# Substitutions in a helical minibinder against a Death-on-curing family protein

Target, a bacterial Death-on-curing family protein: MFDEEATDIVYLSLDDVLDLHTLVIERYGGLLGIKSQDRLQMVLQAPRQILFETELYPDLCSKAAVFTFLLVKHHPFNSANEATAFACLLRFLAINGACLRPEVGPDEIAWVFRALSHGDMDREELERWLRENVGILP

Starting binder, 91 residues: EKERLEKAADKIKEELEEKLKKRRKERGSDSKDSEEENFLRRQVNDYYDVVEEFIERFESGGGGGDDWDDDDEEDALYFLAALIFLLLLLE

A model of the two together, with the target as the first chain:
């Protein structure tokens, strides 16, 4: 079982997310920029949401799931939202000492993100998948 | 387009391999560094191989010439973005 430091989570800043989006567009192409600043801020703030003095998403995997799900769902950028979401997921895990386990192959990852994009996987299902597939960064 | 994807993936992979070589040279030999390097090389190869498979699918035309699925292009872009993340990790 992966032991997460839920109380000391390091979060992606706006600049962290924009840097990844910019690099994706610069290296591949597409339309650079933010489509909705309100949606982007909502996505960035969701992992920190508190209800009744308790974090709604208390650990690394639940925070990673909500951030990724909302970015894919709400398309805050003009293009490459899903690709940016995956890169951001990997970065978020890495800055917290975690990664996707090497046993998780590319085909499974592609299937997950396709399911998110098509509405076939919800946030709780993504969270469960992450709990099964996140490990310690070497 | 297909050519853009191939060029981007090849260039990024080349940059990643140079960064890994430089990192090995600076850090020295066997320890946790070897385990980390093996993990990173596996990730680079896995993500690059996925992009190559989509490029080959285009060139081979196995589905009847014009059968490029929008989902197939999206999948390739995910793994290109993963390669870009690895560039940042190796800074």
């Amino acid at each position: 079982m992966f032991d997460e430091e839920a109380t000391d989570i390091v979060y992606l800043s706006l600049d962290d997310v924009l840097d990844l989006h910019t690099l994706v567009i610069e290296r591949y192409g597409g339309l650079l920029g933010i489509k909705s600043q309100d949606r982007l801020q909502m996505v960035l703030q969701a992992p920190r949401q508190i209800l009744f003095e308790t974090e709604l998403y208390p650990d690394l995997c639940s925070k990673a799931a909500v951030f990724t799900f909302l970015l894919v769902k709400h398309h805050p950028f003009n293009s490459a939202n899903e690709a940016t979401a995956f890169a951001c997921l990997l970065r978020f895990l890495a800055i917290n000492g975690a990664c996707l386990r090497p046993e998780v192959g590319p085909d499974e990852i592609a299937w997950v993100f396709r399911a998110l994009s098509h509405g076939d996987m919800d946030r709780e299902e993504l969270e469960r998948w992450l709990r099964e597939n996140v490990g310690i960064l070497p | 387009e297909k050519e853009r994807l191939e060029k981007a993936a090849d260039k990024i992979k080349e940059e990643l391999e140079e960064k890994l070589k430089k990192r090995r040279k600076e850090r020295g030999s066997d320890s946790k560094d070897s385990e980390e390097e093996n993990f990173l090389r596996r990730q680079v190869n896995d993500y690059y191989d996925v992009v190559e498979e989509f490029i080959e699918r285009f060139e081979s035309g196995g589905g009847g010439g014009d059968d490029w699925d929008d989902d197939d292009e999206e999948d390739a872009l995910y793994f290109l973005a993963a390669l870009i993340f690895l560039l940042l990790l190796l800074e």

The site is mostly helical. On the target, L20, L23, V24, R27 and Y28 form one side, and A83, F86, A87, L90, R91 and A94 a largely nonpolar middle. Beyond lie the helix from P106 to H118 and an edge containing C99, P102, L137 and P138. Binder helix 3 crosses the middle, helix 1 meets target R27 and Y28, and helix 2 runs by the target's prolines.

All structures and binding changes here come from a model's predictions for each variant, and none is measured. Each round is compared with the template, the best design so far.

## Helix 3 and its flanking contacts

Round 1 makes L77I in helix 3, where the leucine packs against target Y28 and A83. The substitution makes predicted binding much weaker, and the model cannot place the binder reliably. Isoleucine branches next to the backbone, which may suit both the helix and this space less well.

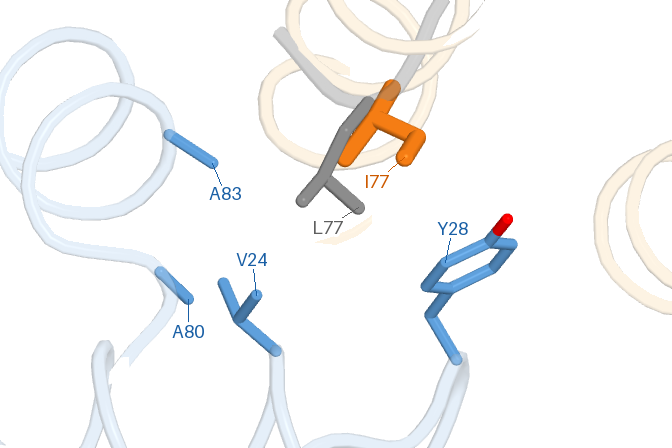
Binder L77I beside target V24, Y28, A80 and A83, with the old side chain gray, the new one orange and target residues blue. Throughout, dashed lines are the polar contacts of just the one model drawn; some don't hold up in repeat predictions, and the text doesn't count them.

Round 2 is R42K+D46N+F85L. In helix 2, R42 hydrogen-bonds to the backbone of target P102 and D46 touches target P106, while F85 in helix 3 covers target L90, R91 and A94. Computed affinity drops sharply, with no dependable complex. Losing the ring could matter, but the substitutions cannot be separated.

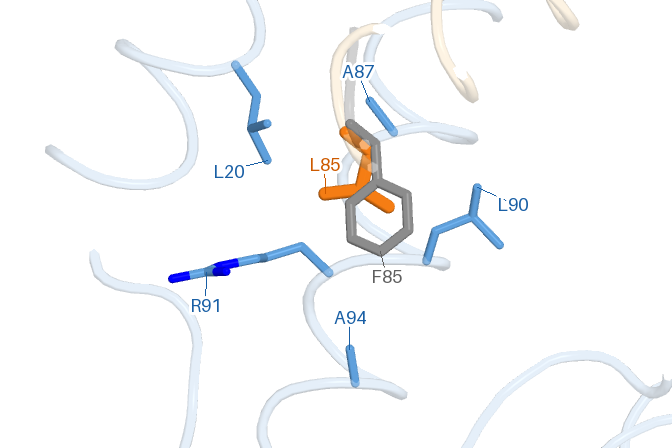
Binder F85L with target L20, A87, L90, R91 and A94.

Round 3 combines R4I+E15Q+F39Y+E74S. In helix 1, R4 hydrogen-bonds to the backbone of target Y28 and E15 forms a salt bridge with target R27. F39 in helix 2 rests on target C99, P102 and P138, and E74 in helix 3 sits near the like-charged target E82. The model classes the set as strongly affinity-reducing. Its placement is uncertain, though weakened polar anchoring of helix 1 is a plausible cause.

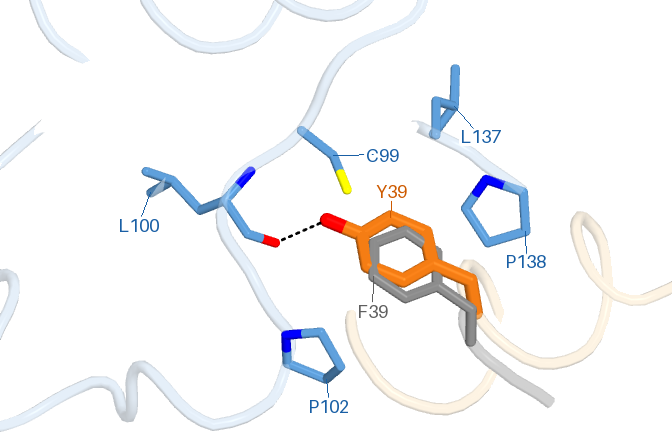
Binder F39Y with target C99, L100, P102, L137 and P138.

Round 4 examines F79Y, at a helix 3 ring lying against target F86, P106, I109 and A110. Modelled binding is greatly diminished, and no reliable arrangement emerges. The added hydroxyl probably finds neither room nor a partner in this nonpolar pocket.

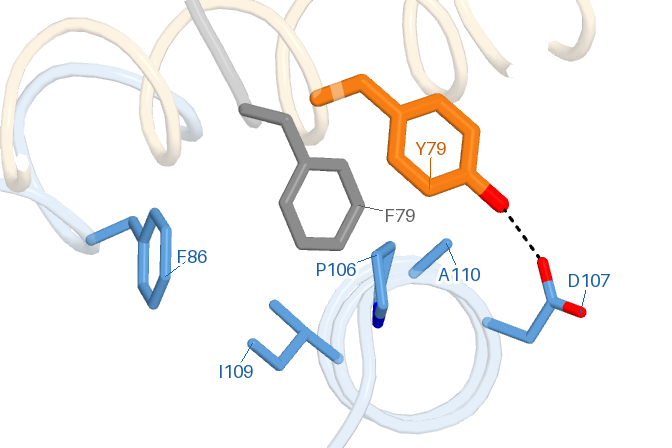
Binder F79Y with target F86, P106, D107, I109 and A110.

Round 5 tries E36D+Y78R+F79Y. E36 in helix 2 grazes target P138, Y78 in helix 3 packs on target E82, A83 and F113, and F79 occupies the pocket just described. The predicted verdict is much worse binding, again without a trustworthy complex. F79Y alone does as much, so this says little about the others.

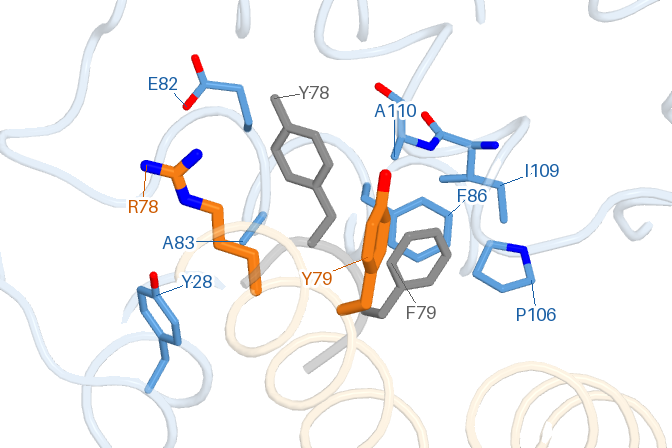
Binder Y78R+F79Y with target Y28, E82, A83, F86, P106, I109 and A110.

## Charged contacts and nearby packing

Round 6 makes E15D, shortening the acid paired with target R27. This makes expected binding far weaker and leaves the binder's position unresolved. Aspartate keeps the charge but may not reach the arginine, and it is a poorer helix former.

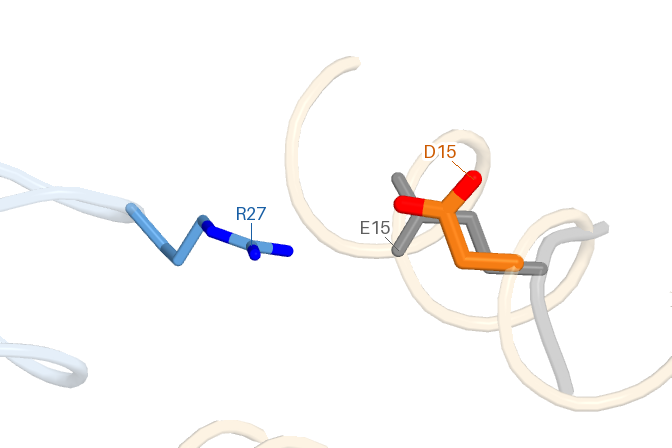
Binder E15D with target R27.

Round 7 makes D75I in helix 3, where the aspartate touches target A110 and forms a salt bridge with target R114. Computed affinity rises sharply, and this becomes the template. I75 keeps the A110 contact and gives up the bridge. A nonpolar side chain likely suits the alanine's surface better, and avoids the cost of stripping water from a charge.

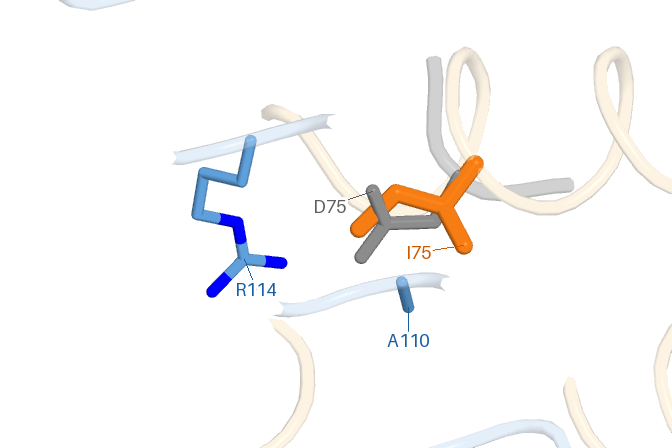
Binder D75I with target A110 and R114.

Round 8 is Y78W+A81G+A82T+I84V, all in helix 3. Y78 meets target E82, A83 and F113, A81 meets target A83, A82 meets target F86, and I84 lies on target L23, V24 and R27. The prediction classes this as strongly affinity-reducing and offers no credible complex. Crowding by tryptophan, a helix loosened by glycine, or lost packing could each contribute.

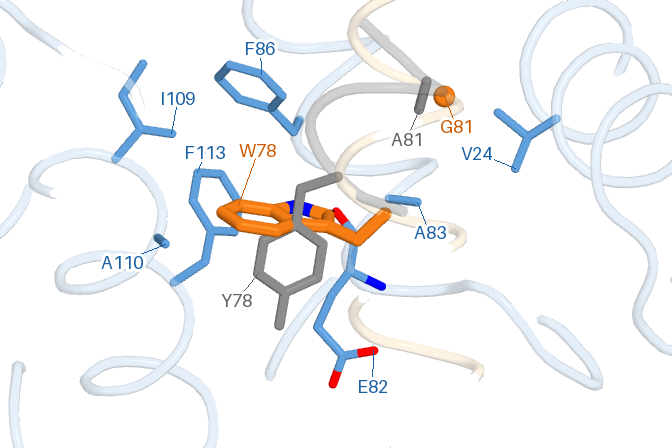
Binder Y78W+A81G with target V24, E82, A83, F86, I109, A110 and F113.

Round 9 examines E1D+D71E+Y78V. E1, at the binder's N-terminus, brushes target Y28, D71 in helix 3 brushes target H118, and Y78 packs as before. Predicted binding is enhanced, and all three enter the template.

The backbone of binder D1 hydrogen-bonds to target Y28. The longer E71 forms a salt bridge with target R114 and a hydrogen bond with target H118. V78 trades target A83 for F86, which binder F79 stops touching. Binder I75 also gains target F113, and binder E74 hydrogen-bonds to target S117. A smaller residue at 78 may let the helix settle, but no substitution can be credited alone.

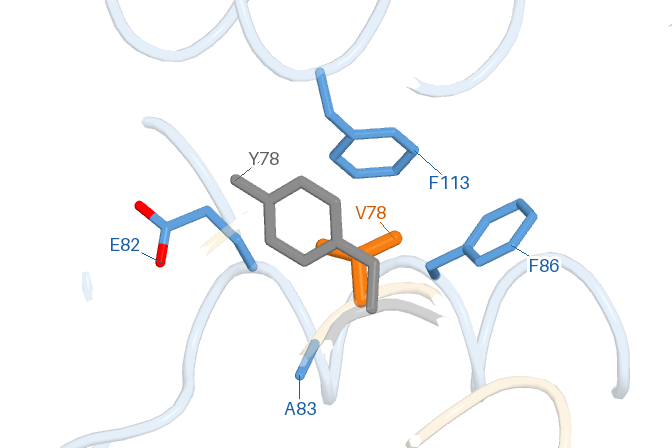
Binder Y78V with target E82, A83, F86 and F113.

## Around target Y28 and the nonpolar middle

Round 10 combines E74N+L77E+L80P+L88V in helix 3. E74 contacts target E82 and S117, L77 sits among target V24, Y28, A80 and A83, L80 touches target Y28, and L88 covers target L20 and L23. The computed verdict is much worse binding, with no settled placement. A buried charge and a proline within the helix are both likely liabilities.

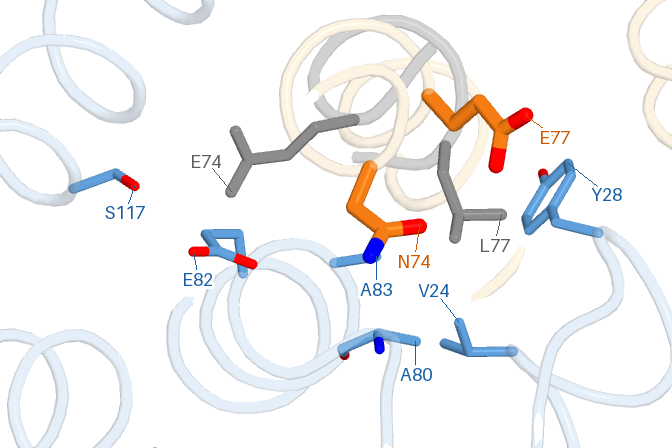
Binder L77E+E74N with target V24, Y28, A80, E82, A83 and S117.

Round 11 tries A8Y+L77W+A82I+F85Y. A8 in helix 1 only skims target R27, L77 fills the same pocket, A82 faces target F86, and F85 covers target L90, R91 and A94. Together they make predicted binding far weaker, and the complex is uncertain. Every side chain grows, so overpacking is a reasonable guess.

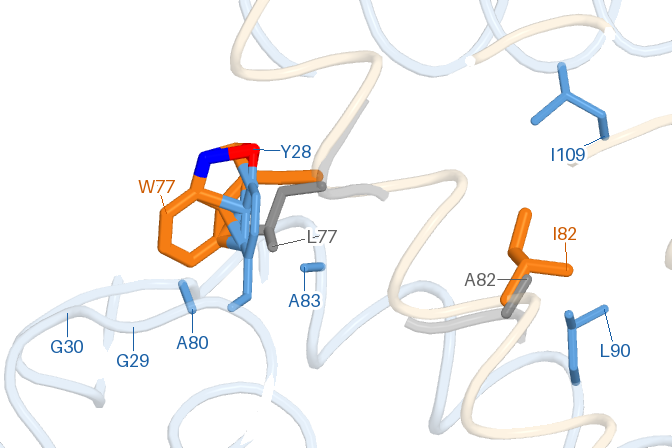
Binder L77W+A82I with target Y28, G29, G30, A80, A83, L90 and I109.

Round 12 makes L5I in helix 1, where the leucine packs on target Y28. Computed affinity stays about level, and the template is unchanged. I5 keeps that contact, suggesting either shape serves. Elsewhere, binder R57 gains a salt bridge with target D107 while binder E74 loses its bond to target S117.

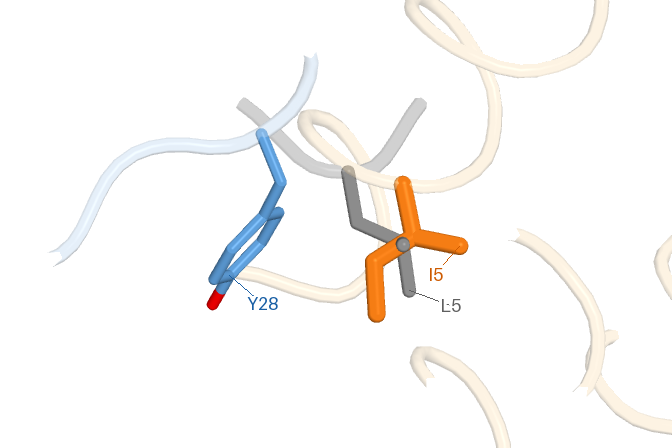
Binder L5I with target Y28.

## The proline-rich edge and the sides of helix 3

Round 13 makes F39Y alone, where the ring now rests on target C99 and P138. The model classes it as affinity-enhancing, and it joins the template. Y39 adds packing on target P102 and a hydrogen bond to the backbone of target L100, while binder R42 regains its bond to the P102 backbone. This hydroxyl has a partner, which probably explains the gain. The loss in round 3 evidently hid a useful substitution.

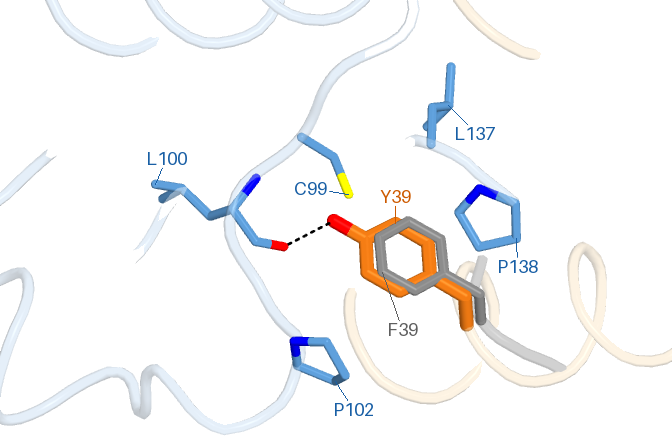
Binder F39Y with target C99, L100, P102, L137 and P138.

Round 14 examines F85Y, at the ring covering target A87, L90, R91 and A94. Modelled binding is diminished. Y85 loses A94, and binder Y39 loses its bond to target L100. The hydroxyl may disturb a close nonpolar fit enough to shift the binder.

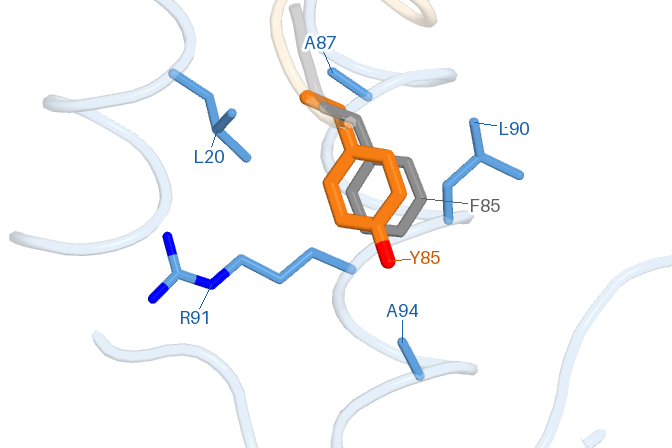
Binder F85Y with target L20, A87, L90, R91 and A94.

Round 15 makes E74S, replacing the acid that presses against target E82. The predicted verdict is steady binding, so the template keeps E74. Serine scarcely reaches E82, and relief from repulsion may be offset by lost packing.

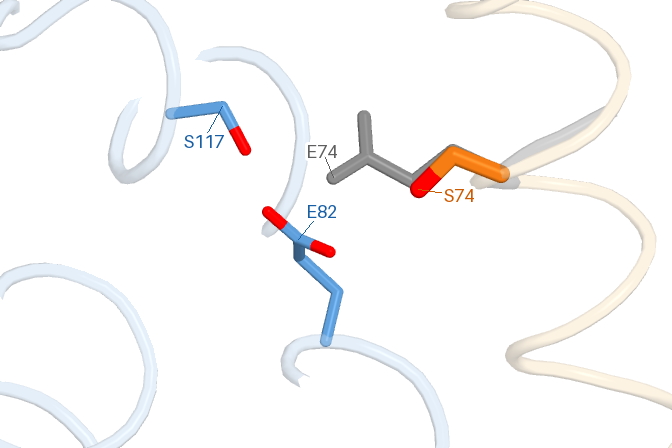
Binder E74S with target E82 and S117.

Round 16 makes F85I, at the same ring over target A87, L90, R91 and A94. It makes expected binding weaker. I85 keeps A87 and L90 and picks up target L20, which binder L88 loses, but it misses R91 and A94. With round 14, this suggests the patch needs both phenylalanine's reach and its nonpolar tip.

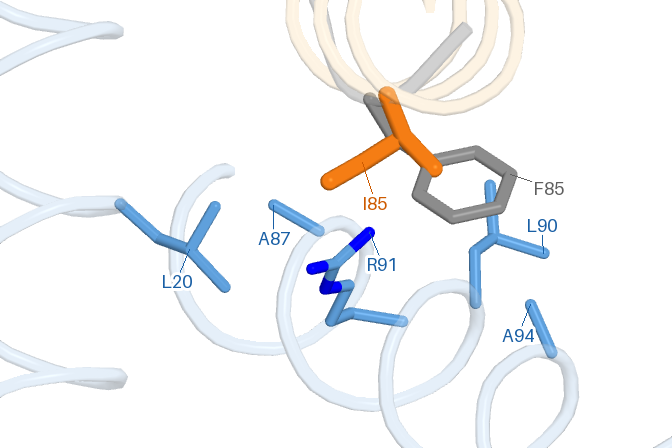
Binder F85I with target L20, A87, L90, R91 and A94.

## Along helix 2

Round 17 makes E35A, where the glutamate only grazes target P138. Computed affinity is essentially flat, and the template stands. Alanine is just as peripheral, so this side chain probably contributes little.

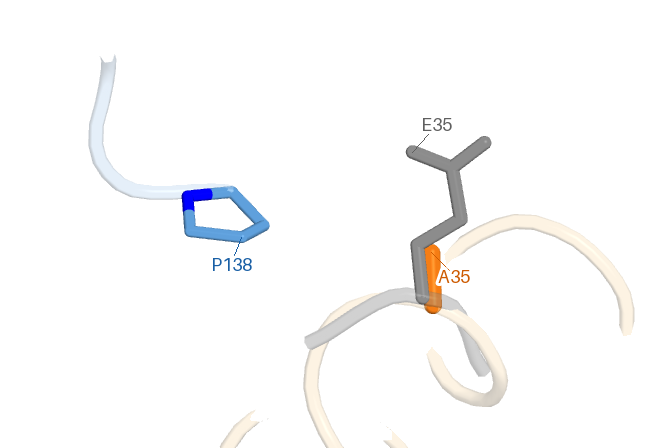
Binder E35A with target P138.

Round 18 combines E35A+E36L+D46Q+V50A. E35 grazes target P138 and E36 packs on it, while D46 grazes target P106 and V50 packs on it. The prediction classes the set as affinity-enhancing, and it becomes the template. L36 covers target L137 and P138, Q46 and A50 both pack on P106, and binder Y39 also reaches L137. Uncharged, helix-favoring residues plausibly suit this nonpolar edge. E35A is neutral alone, which points to the other three without distinguishing them.

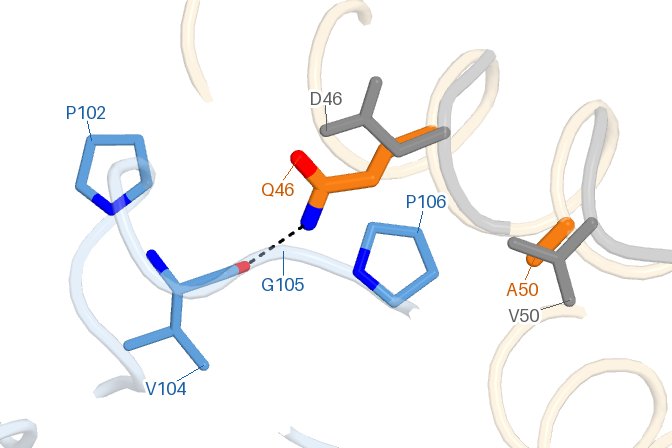
Binder D46Q+V50A with target P102, V104, G105 and P106.

Round 19 examines Q43M, where the glutamine lightly touches target P102. Predicted binding is about the same, and the substitution is not kept. Methionine does pack on the proline, but the contacts do not explain why this brings no gain.

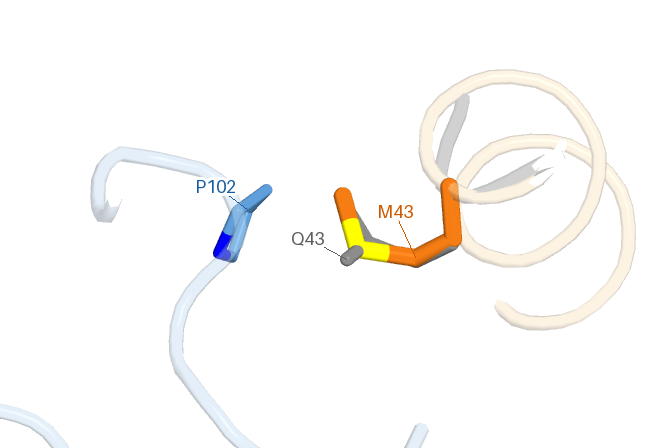
Binder Q43M with target P102.

## What the target favors

The best design comes from round 18 and carries E1D+E35A+E36L+F39Y+D46Q+V50A+D71E+D75I+Y78V. Its modelled interface is confident, and its predicted binding is far better than that of the start.

Final binder: DKERLEKAADKIKEELEEKLKKRRKERGSDSKDSALENYLRRQVNQYYDAVEEFIERFESGGGGGDDWDDEDEEIALVFLAALIFLLLLLE

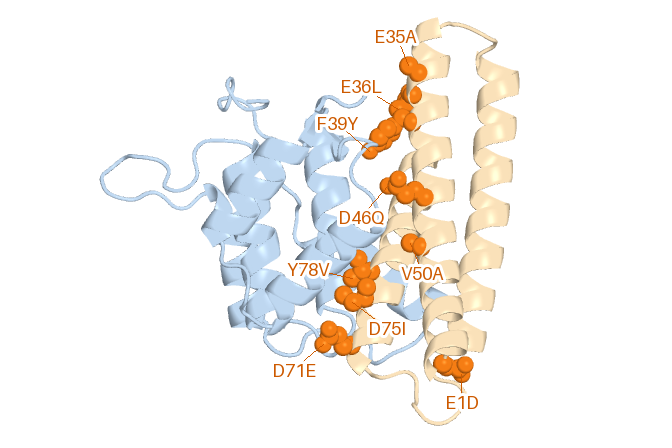
The whole final complex, with the target pale blue, the binder pale orange and side chains that differ from the start as orange spheres.

The predictions favor a nonpolar face on binder helix 3. That means isoleucine at 75 against target A110 and F113, leucine at 77 beside target Y28, and phenylalanine at 79 and 85 for the patches around target I109 and L90. Valine at 78, the alanines at 81 and 82, I84 and L88 complete this face, though none is tested alone.

Around it, they favor polar groups that can reach a partner: binder E15 for target R27, the Y39 hydroxyl for the target L100 backbone and, on less direct evidence, binder E71 for target R114 and H118. Uncharged residues at binder 36, 46 and 50 are favored as a group against the target's prolines. Binder positions 5, 35, 43 and 74 tolerate the single substitutions tried.

The predictions argue against a hydroxyl at binder 79 or 85, isoleucine at 77 or 85, and a shorter acid at 15. They also disfavor aspartate at 75, despite its salt bridge, and combinations that put bulky residues, glycine or proline into the packed face of helix 3.